User: The target is large ribosomal subunit protein eL18 from Thermoplasma acidophilum.

Target sequence: MDVSNKVSRALTQEIETLANISRESGSKLWRDIAERLASRRRGYASVNLSKIDKYAKDGDIIVVPGYVLGVGKISKKVTVGAYKFSKTAMEKLSNSGCAFMNISEIAKDNPKGTNVKIMR

Starting binder: SFFEKNAILFATLPDLLNKADESALLRMKRILFGKKMYFQFKIDKLNEFIAAGSSEEKIQKAKKQVIEQGIVVKIVKIYLPKLEKKYLAKQ

Co-folded model of the target and the binder:
């Protein structure tokens, strides 16, 4: 594991938090996400708001193991967790009444990962 | 305007407080995290413009956005403990 020398301390803490939640809850979902975030960044997802709007339903909890980008509209009322959000994505999500946060914040409130949708 | 940009939030917060169940509490916590993240982003942009020697007009616009987003965060922080108290009283 090479998280200490190649990634920011924030990313390292995110990975560790997800792994700890997975161990305590027994959930494979947060371990799988932690492993994906520990891998090389070229393997990270990149998902635009248009894709989230197309496939999500109101009330959904969406986790993107990577980046959320700001192309498109967002009319659904969703909660989005990601590693990072673009400027445009944050602006549109903030204006639409959606919630958005780091993935670990979703995991803290939902340690089992129940009804979480992973988008790539 | 500030009120138009936040109209959905200003409708949502009282509705969540009235509902005061577990899902409403979680949603309000999640909204707060997003508003804090966006607030920090606005602060970072202001600092970037100052360091770059941007025009006074651009800096003042960025300052206004920081102030406005800070108010948004404070409003949600006012609602959250009220919702928590109401939720606990229902248990």
């Amino acid at each position: 594991m090479d998280v200490s020398n190649k990634v920011s301390r924030a990313l390292t803490q995110e990975i560790e938090t997800l792994a700890n939640i997975s161990r305590e809850s027994g959930s494979k979902l947060w371990r799988d996400i932690a492993e994906r975030l520990a891998s090389r960044r070229r393997g990270y997802a990149s998902v635009n708001l248009s894709k989230i709007d197309k496939y999500a339903k109101d009330g959904d909890i969406i986790v993107v193991p990577g980046y959320v980008l700001g192309v498109g509209k967002i009319s659904k009322k969703v909660t989005v967790g990601a590693y990072k959000f673009s400027k445009t994505a944050m602006e549109k999500l903030s204006n639409s009444g959606c919630a958005f946060m780091n993935i670990s914040e979703i995991a803290k409130d939902n340690p089992k990962g129940t009804n979480v949708k992973i988008m790539r | 305007s500030f009120f138009e940009k936040n109209a959905i939030l200003f409708a949502t917060l009282p509705d969540l407080l009235n509902k005061a169940d577990e899902s409403a509490l979680l949603r309000m916590k999640r909204i707060l995290f997003g508003k804090k993240m966006y607030f920090q982003f606005k602060i970072d942009k202001l600092n970037e413009f100052i360091a770059a020697g941007s025009s006074e007009e651009k800096i003042q616009k960025a300052k206004k956005q920081v102030i406005e987003q800070g108010i948004v965060v404070k409003i949600v922080k006012i609602y959250l403990p009220k919702l928590e108290k109401k939720y606990l009283a229902k248990q």

All structures and outcomes here are predictions, with no affinity measurements behind them.

What happens if the binder gets I to W at position 8, R to V at position 30 and K to H at position 35?

Reply: Predicted binding is weaker, so the start remains the reference. There, I8 rests against target S96, R30 lies on target T79 and M101, and K35 hydrogen-bonds to target S94. The candidate cannot be placed reliably, leaving the cause unclear.

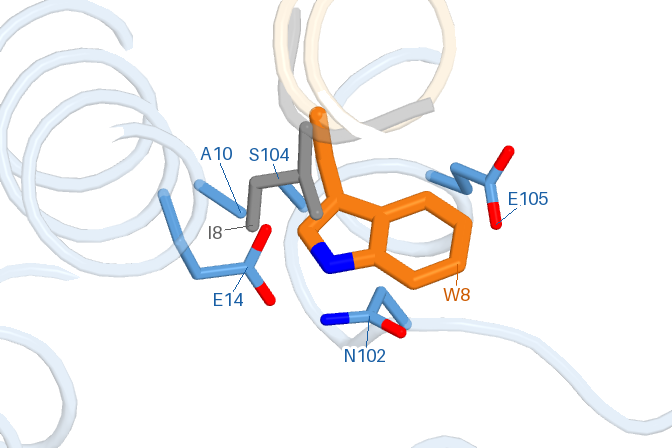
I to W at position 8 near target E14 and N102, with the old binder overlaid on the new pose (old side chain gray, new orange, target blue). In every panel, a dashed line is a polar contact in that particular model; the text follows the consensus of the predictions, so the two can differ.

User: How about I to P at position 8 with R to M at position 27?

Reply: This candidate far outperforms the start in silico and becomes the reference. P8 still meets target S96. In the binder's second helix, M27 trades arginine's hydrogen bond to the target G97 backbone for packing against target C98 and A99, which may suit a nonpolar chain. Binder L9 also gains a backbone hydrogen bond with target N95. Either mutation could be responsible.

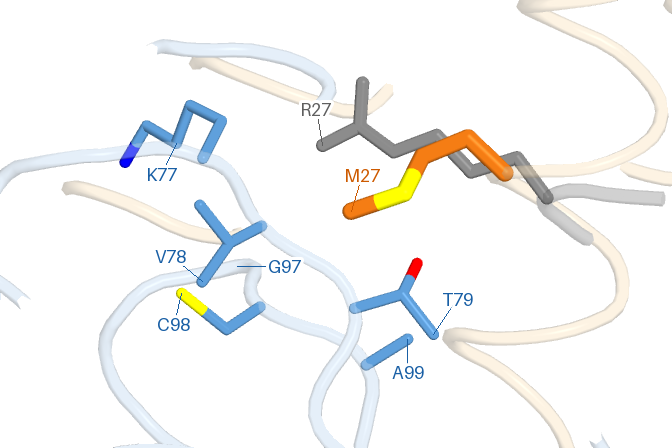
R to M at position 27, beside target G97, C98 and A99.

User: And N to K at position 6 with F to Y at position 41?

Reply: Predicted binding is about the same, and neither is kept. K6 hydrogen-bonds to target S94 and N95, where N6 only grazed N95, but binder L9 and K35 lose bonds to those residues, perhaps cancelling the gain. Y41 covers target K87 and M90 as phenylalanine did.

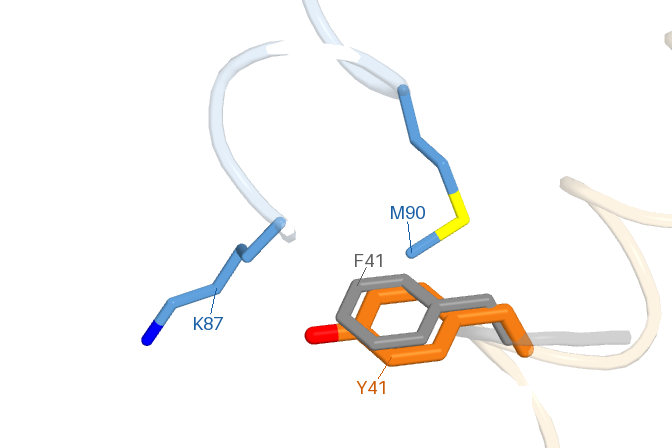
F to Y at position 41, with target K87 and M90.

User: What about K to A at position 5 and F to I at position 33?

Reply: The pair is superior by the score, and both carry forward. Binder position 5 skims target N95 either way. F33 lay against target M101 and E105, which I33 only brushes, while binder M37 gains contact with target M90. These contacts do not clearly explain the improvement.

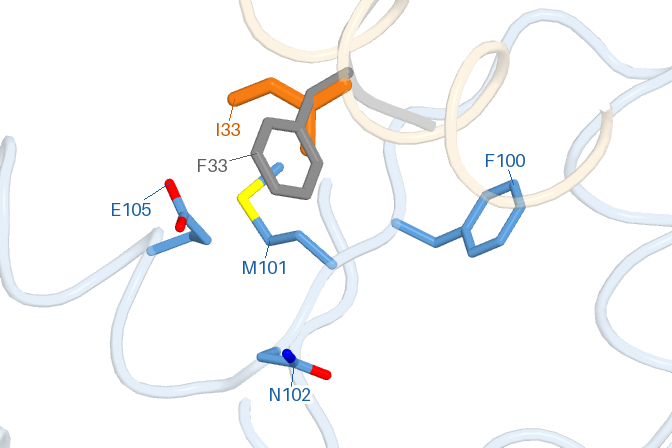
F to I at position 33, near target F100, M101 and E105.

User: What follows from R to L at position 30 and G to Y at position 34?

Reply: They are predicted to weaken binding greatly, and no dependable pose emerges. In the reference, R30 lies along target T79 and M101 and forms a salt bridge with target D109, which leucine cannot make. G34 sits by target F100, where a ring may not fit.

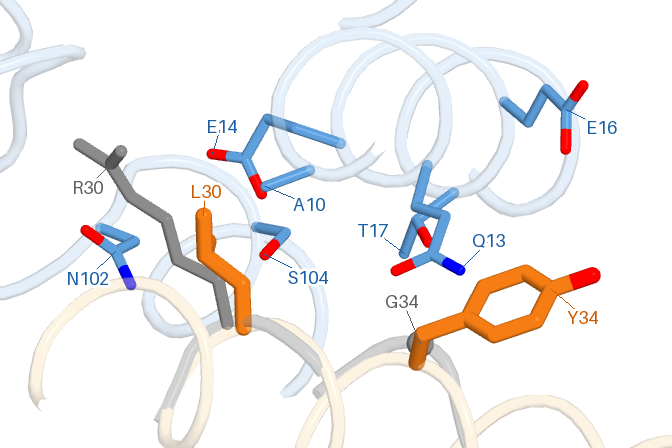
R to L at position 30 and G to Y at position 34 near target Q13, E14 and T17, with the old binder overlaid on the new pose.

User: How does P to R at position 8 fare with R to N at position 30?

Reply: It is far inferior by the score. R8 keeps contact with target S96 and adds a hydrogen bond to the target I74 backbone. The shorter, neutral N30 still reaches target M101 but loses T79 and the D109 salt bridge. That loss is a plausible cause, though removing proline may also matter.

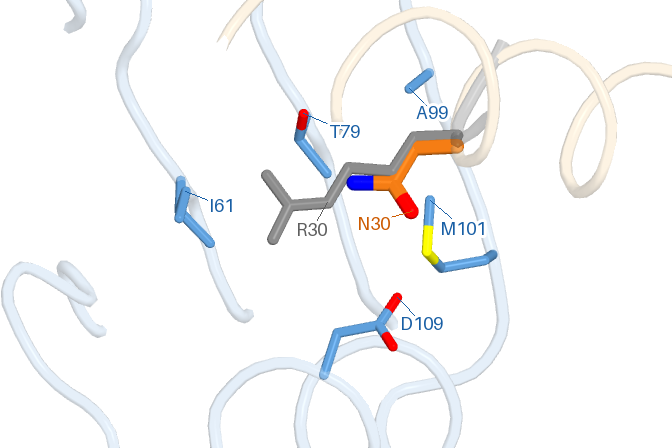
R to N at position 30, with target T79, M101 and D109.

User: Consider I to T at position 31, G to L at position 34 and K to Q at position 35.

Reply: Predicted binding is much weaker, and the binder sits differently. I31 contacted target G97 and A99, and K35 bonded to target S94; neither replacement holds a lasting contact. L34 meets target A38, away from the original site, suggesting that its bulk may displace the helix.

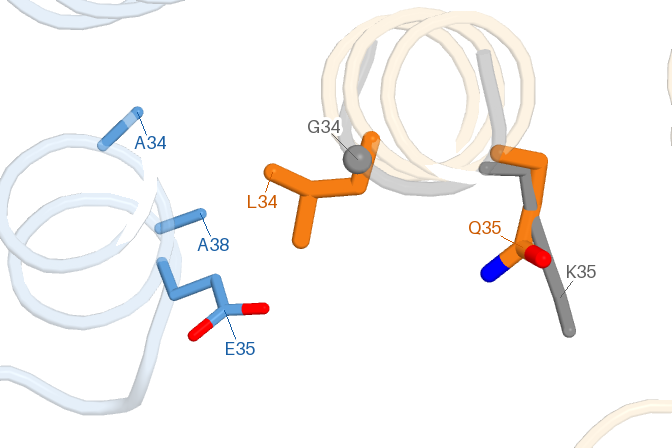
G to L at position 34 and K to Q at position 35 near target A34, E35 and A38, with the old binder overlaid on the new pose.

User: What about L to K at position 26, K to Q at position 35 and M to F at position 37?

Reply: Together they are predicted to strengthen binding greatly, giving a new reference. L26 grazed target D109, whereas K26 has no stable partner. Q35 preserves lysine's hydrogen bonds to target S94 without the charge, so glutamine alone probably does not explain the previous result. F37 keeps target M90 and F100 and exchanges M101 for F85, while binder Y38 gains target F100. Aromatic packing may help, but no mutation is isolated.

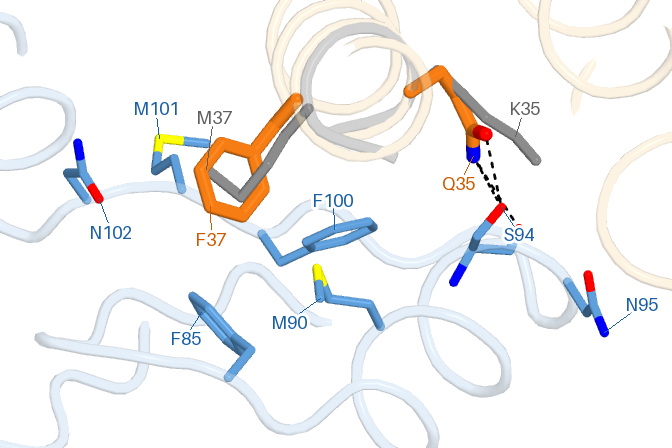
M to F at position 37 and K to Q at position 35, with target F85, M90, S94 and F100.

User: And Y to F at position 38 with F to S at position 41?

Reply: The candidate is about level by the score, so the reference stays. F38 retains tyrosine's contacts with target M90, E91, S94 and F100, suggesting the hydroxyl is dispensable. S41 keeps target M90 but loses K87; a new salt bridge between binder K42 and target E91 may compensate.

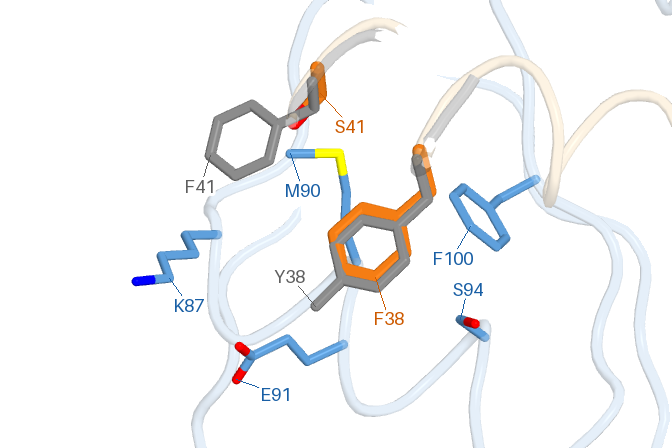
Y to F at position 38 and F to S at position 41, near target K87, M90 and E91.

User: What of Q to Y at position 35, F to V at position 37 and F to D at position 41?

Reply: This set badly underperforms in silico, and its placement is uncertain. Judging from the reference, Y35 could disrupt the bonds to target S94, V37 may be too short for the hydrophobic patch around target F100, and D41 puts a charge where a ring covered target M90.

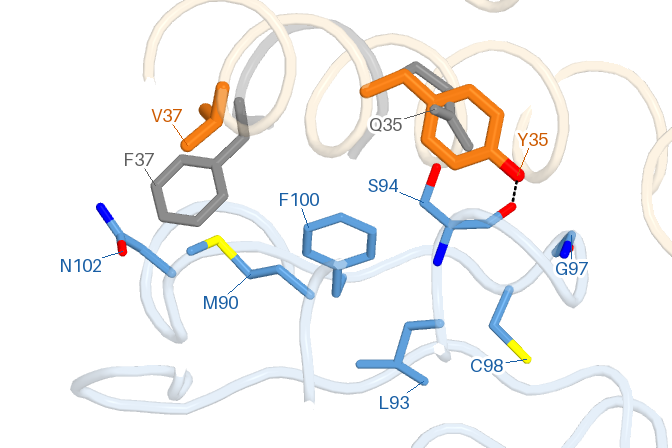
Q to Y at position 35 and F to V at position 37, with target M90, S94 and F100.

User: How about I to M at position 33 and Q to Y at position 69?

Reply: Predicted binding is far weaker, with no trustworthy pose. In the reference, I33 rests on target M101, and Q69, in the binder's third helix, just reaches target S94. Such modest contacts do not explain so large a drop.

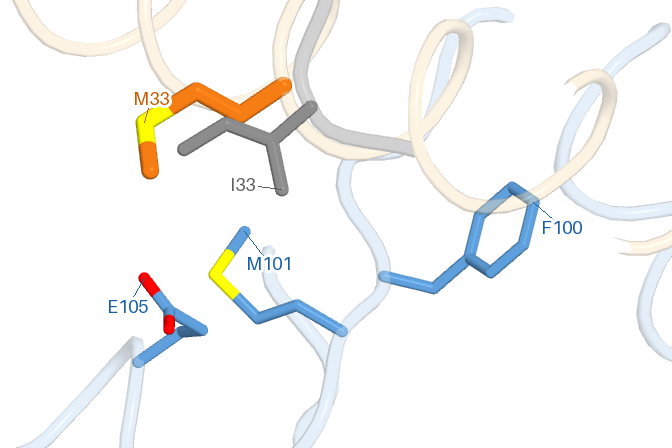
I to M at position 33, beside target F100, M101 and E105.

User: And L to N at position 9, T to Y at position 12 and G to V at position 34?

Reply: By the score this candidate is far inferior, and its position on the target is unresolved. In the reference, L9 lies against target G97 and bonds backbone to backbone with target N95, while T12 skims target K77, S96 and G97. Added polarity or bulk could disturb that region, or V34 could crowd target F100.

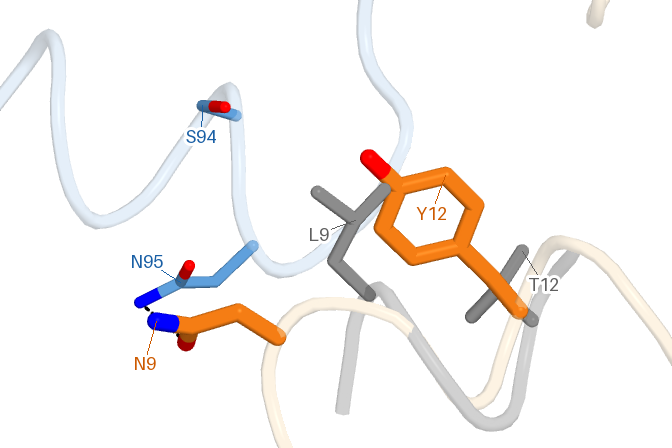
L to N at position 9 and T to Y at position 12 near target S94 and N95, with the old binder overlaid on the new pose.

User: What happens with A to S at position 5 and F to M at position 37?

Reply: Predicted binding hardly changes, and neither is adopted. S5, like alanine, only brushes target N95. M37 covers target F85, M90 and F100 as the ring did, and adds M101. This argues against crediting phenylalanine alone for the earlier gain.

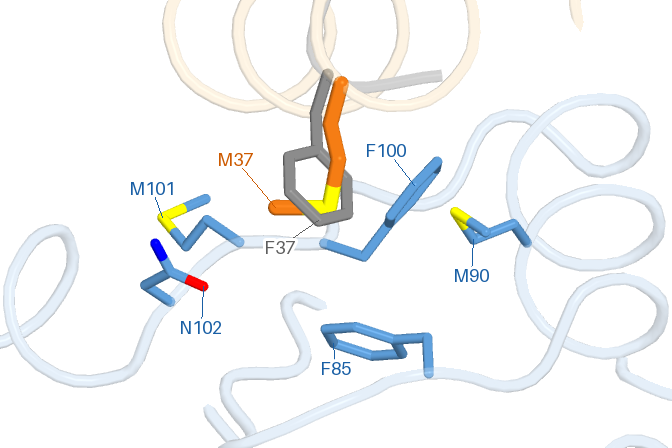
F to M at position 37, with target F85, M90, F100 and M101.

User: And F to L at position 37 with Q to T at position 69?

Reply: It roughly matches the reference in silico and is not kept. L37 retains target F100 but loses F85 and M90, and T69 gives up a faint contact with target S94. Binder G34 gains a backbone hydrogen bond with target F100, possibly offsetting the lost packing.

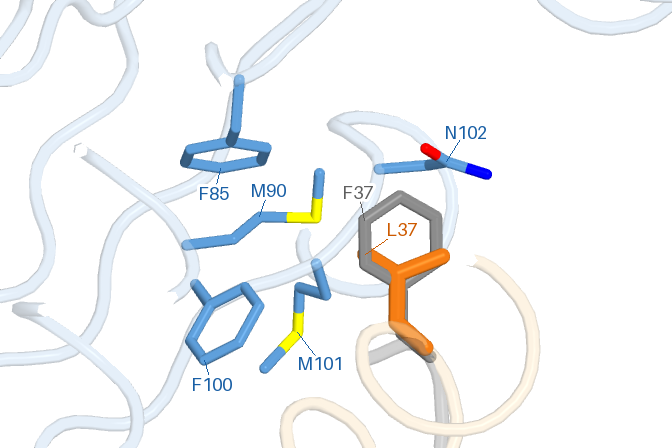
F to L at position 37, with target F85, M90 and F100.

User: Which design ranks highest, and what does this target want?

Reply: The current reference, whose predicted binding is far stronger than the start's. It carries A5, P8, K26, M27, I33, Q35 and F37.

Its sequence: SFFEANAPLFATLPDLLNKADESALKMMKRILIGQKFYFQFKIDKLNEFIAAGSSEEKIQKAKKQVIEQGIVVKIVKIYLPKLEKKYLAKQ

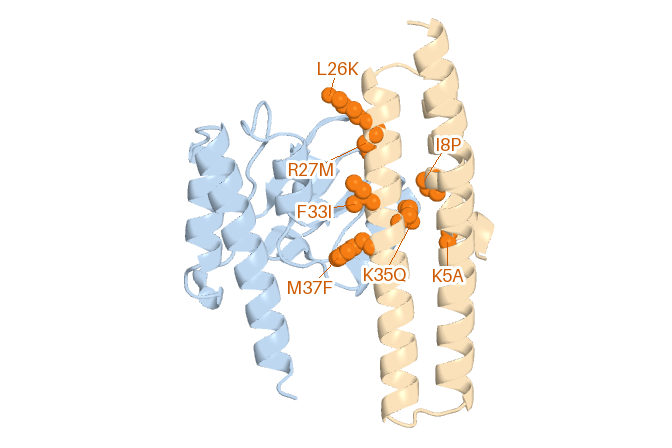
The whole complex, target pale blue and binder pale orange, with side chains that differ from the start as orange spheres.

The predictions favor an interface carried mainly by the binder's second helix. Sizeable hydrophobic residues suit the target patch of F85, M90 and F100: phenylalanine, methionine or leucine at binder position 37, and an aromatic ring at 38. Binder position 41 is more permissive. The favored polar contacts come from R30, reaching target D109, and Q35, hydrogen-bonding to target S94. Binder M27 adds nonpolar packing against target C98 and A99, while P8 and L9 seat the first helix along target N95 to G97.

The predictions also favor keeping glycine at binder position 34. They disfavor replacing R30, placing a ring at 35, combining V37 and D41 with Y35, or pairing M33 with Y69, although each warning rests on candidates with several mutations.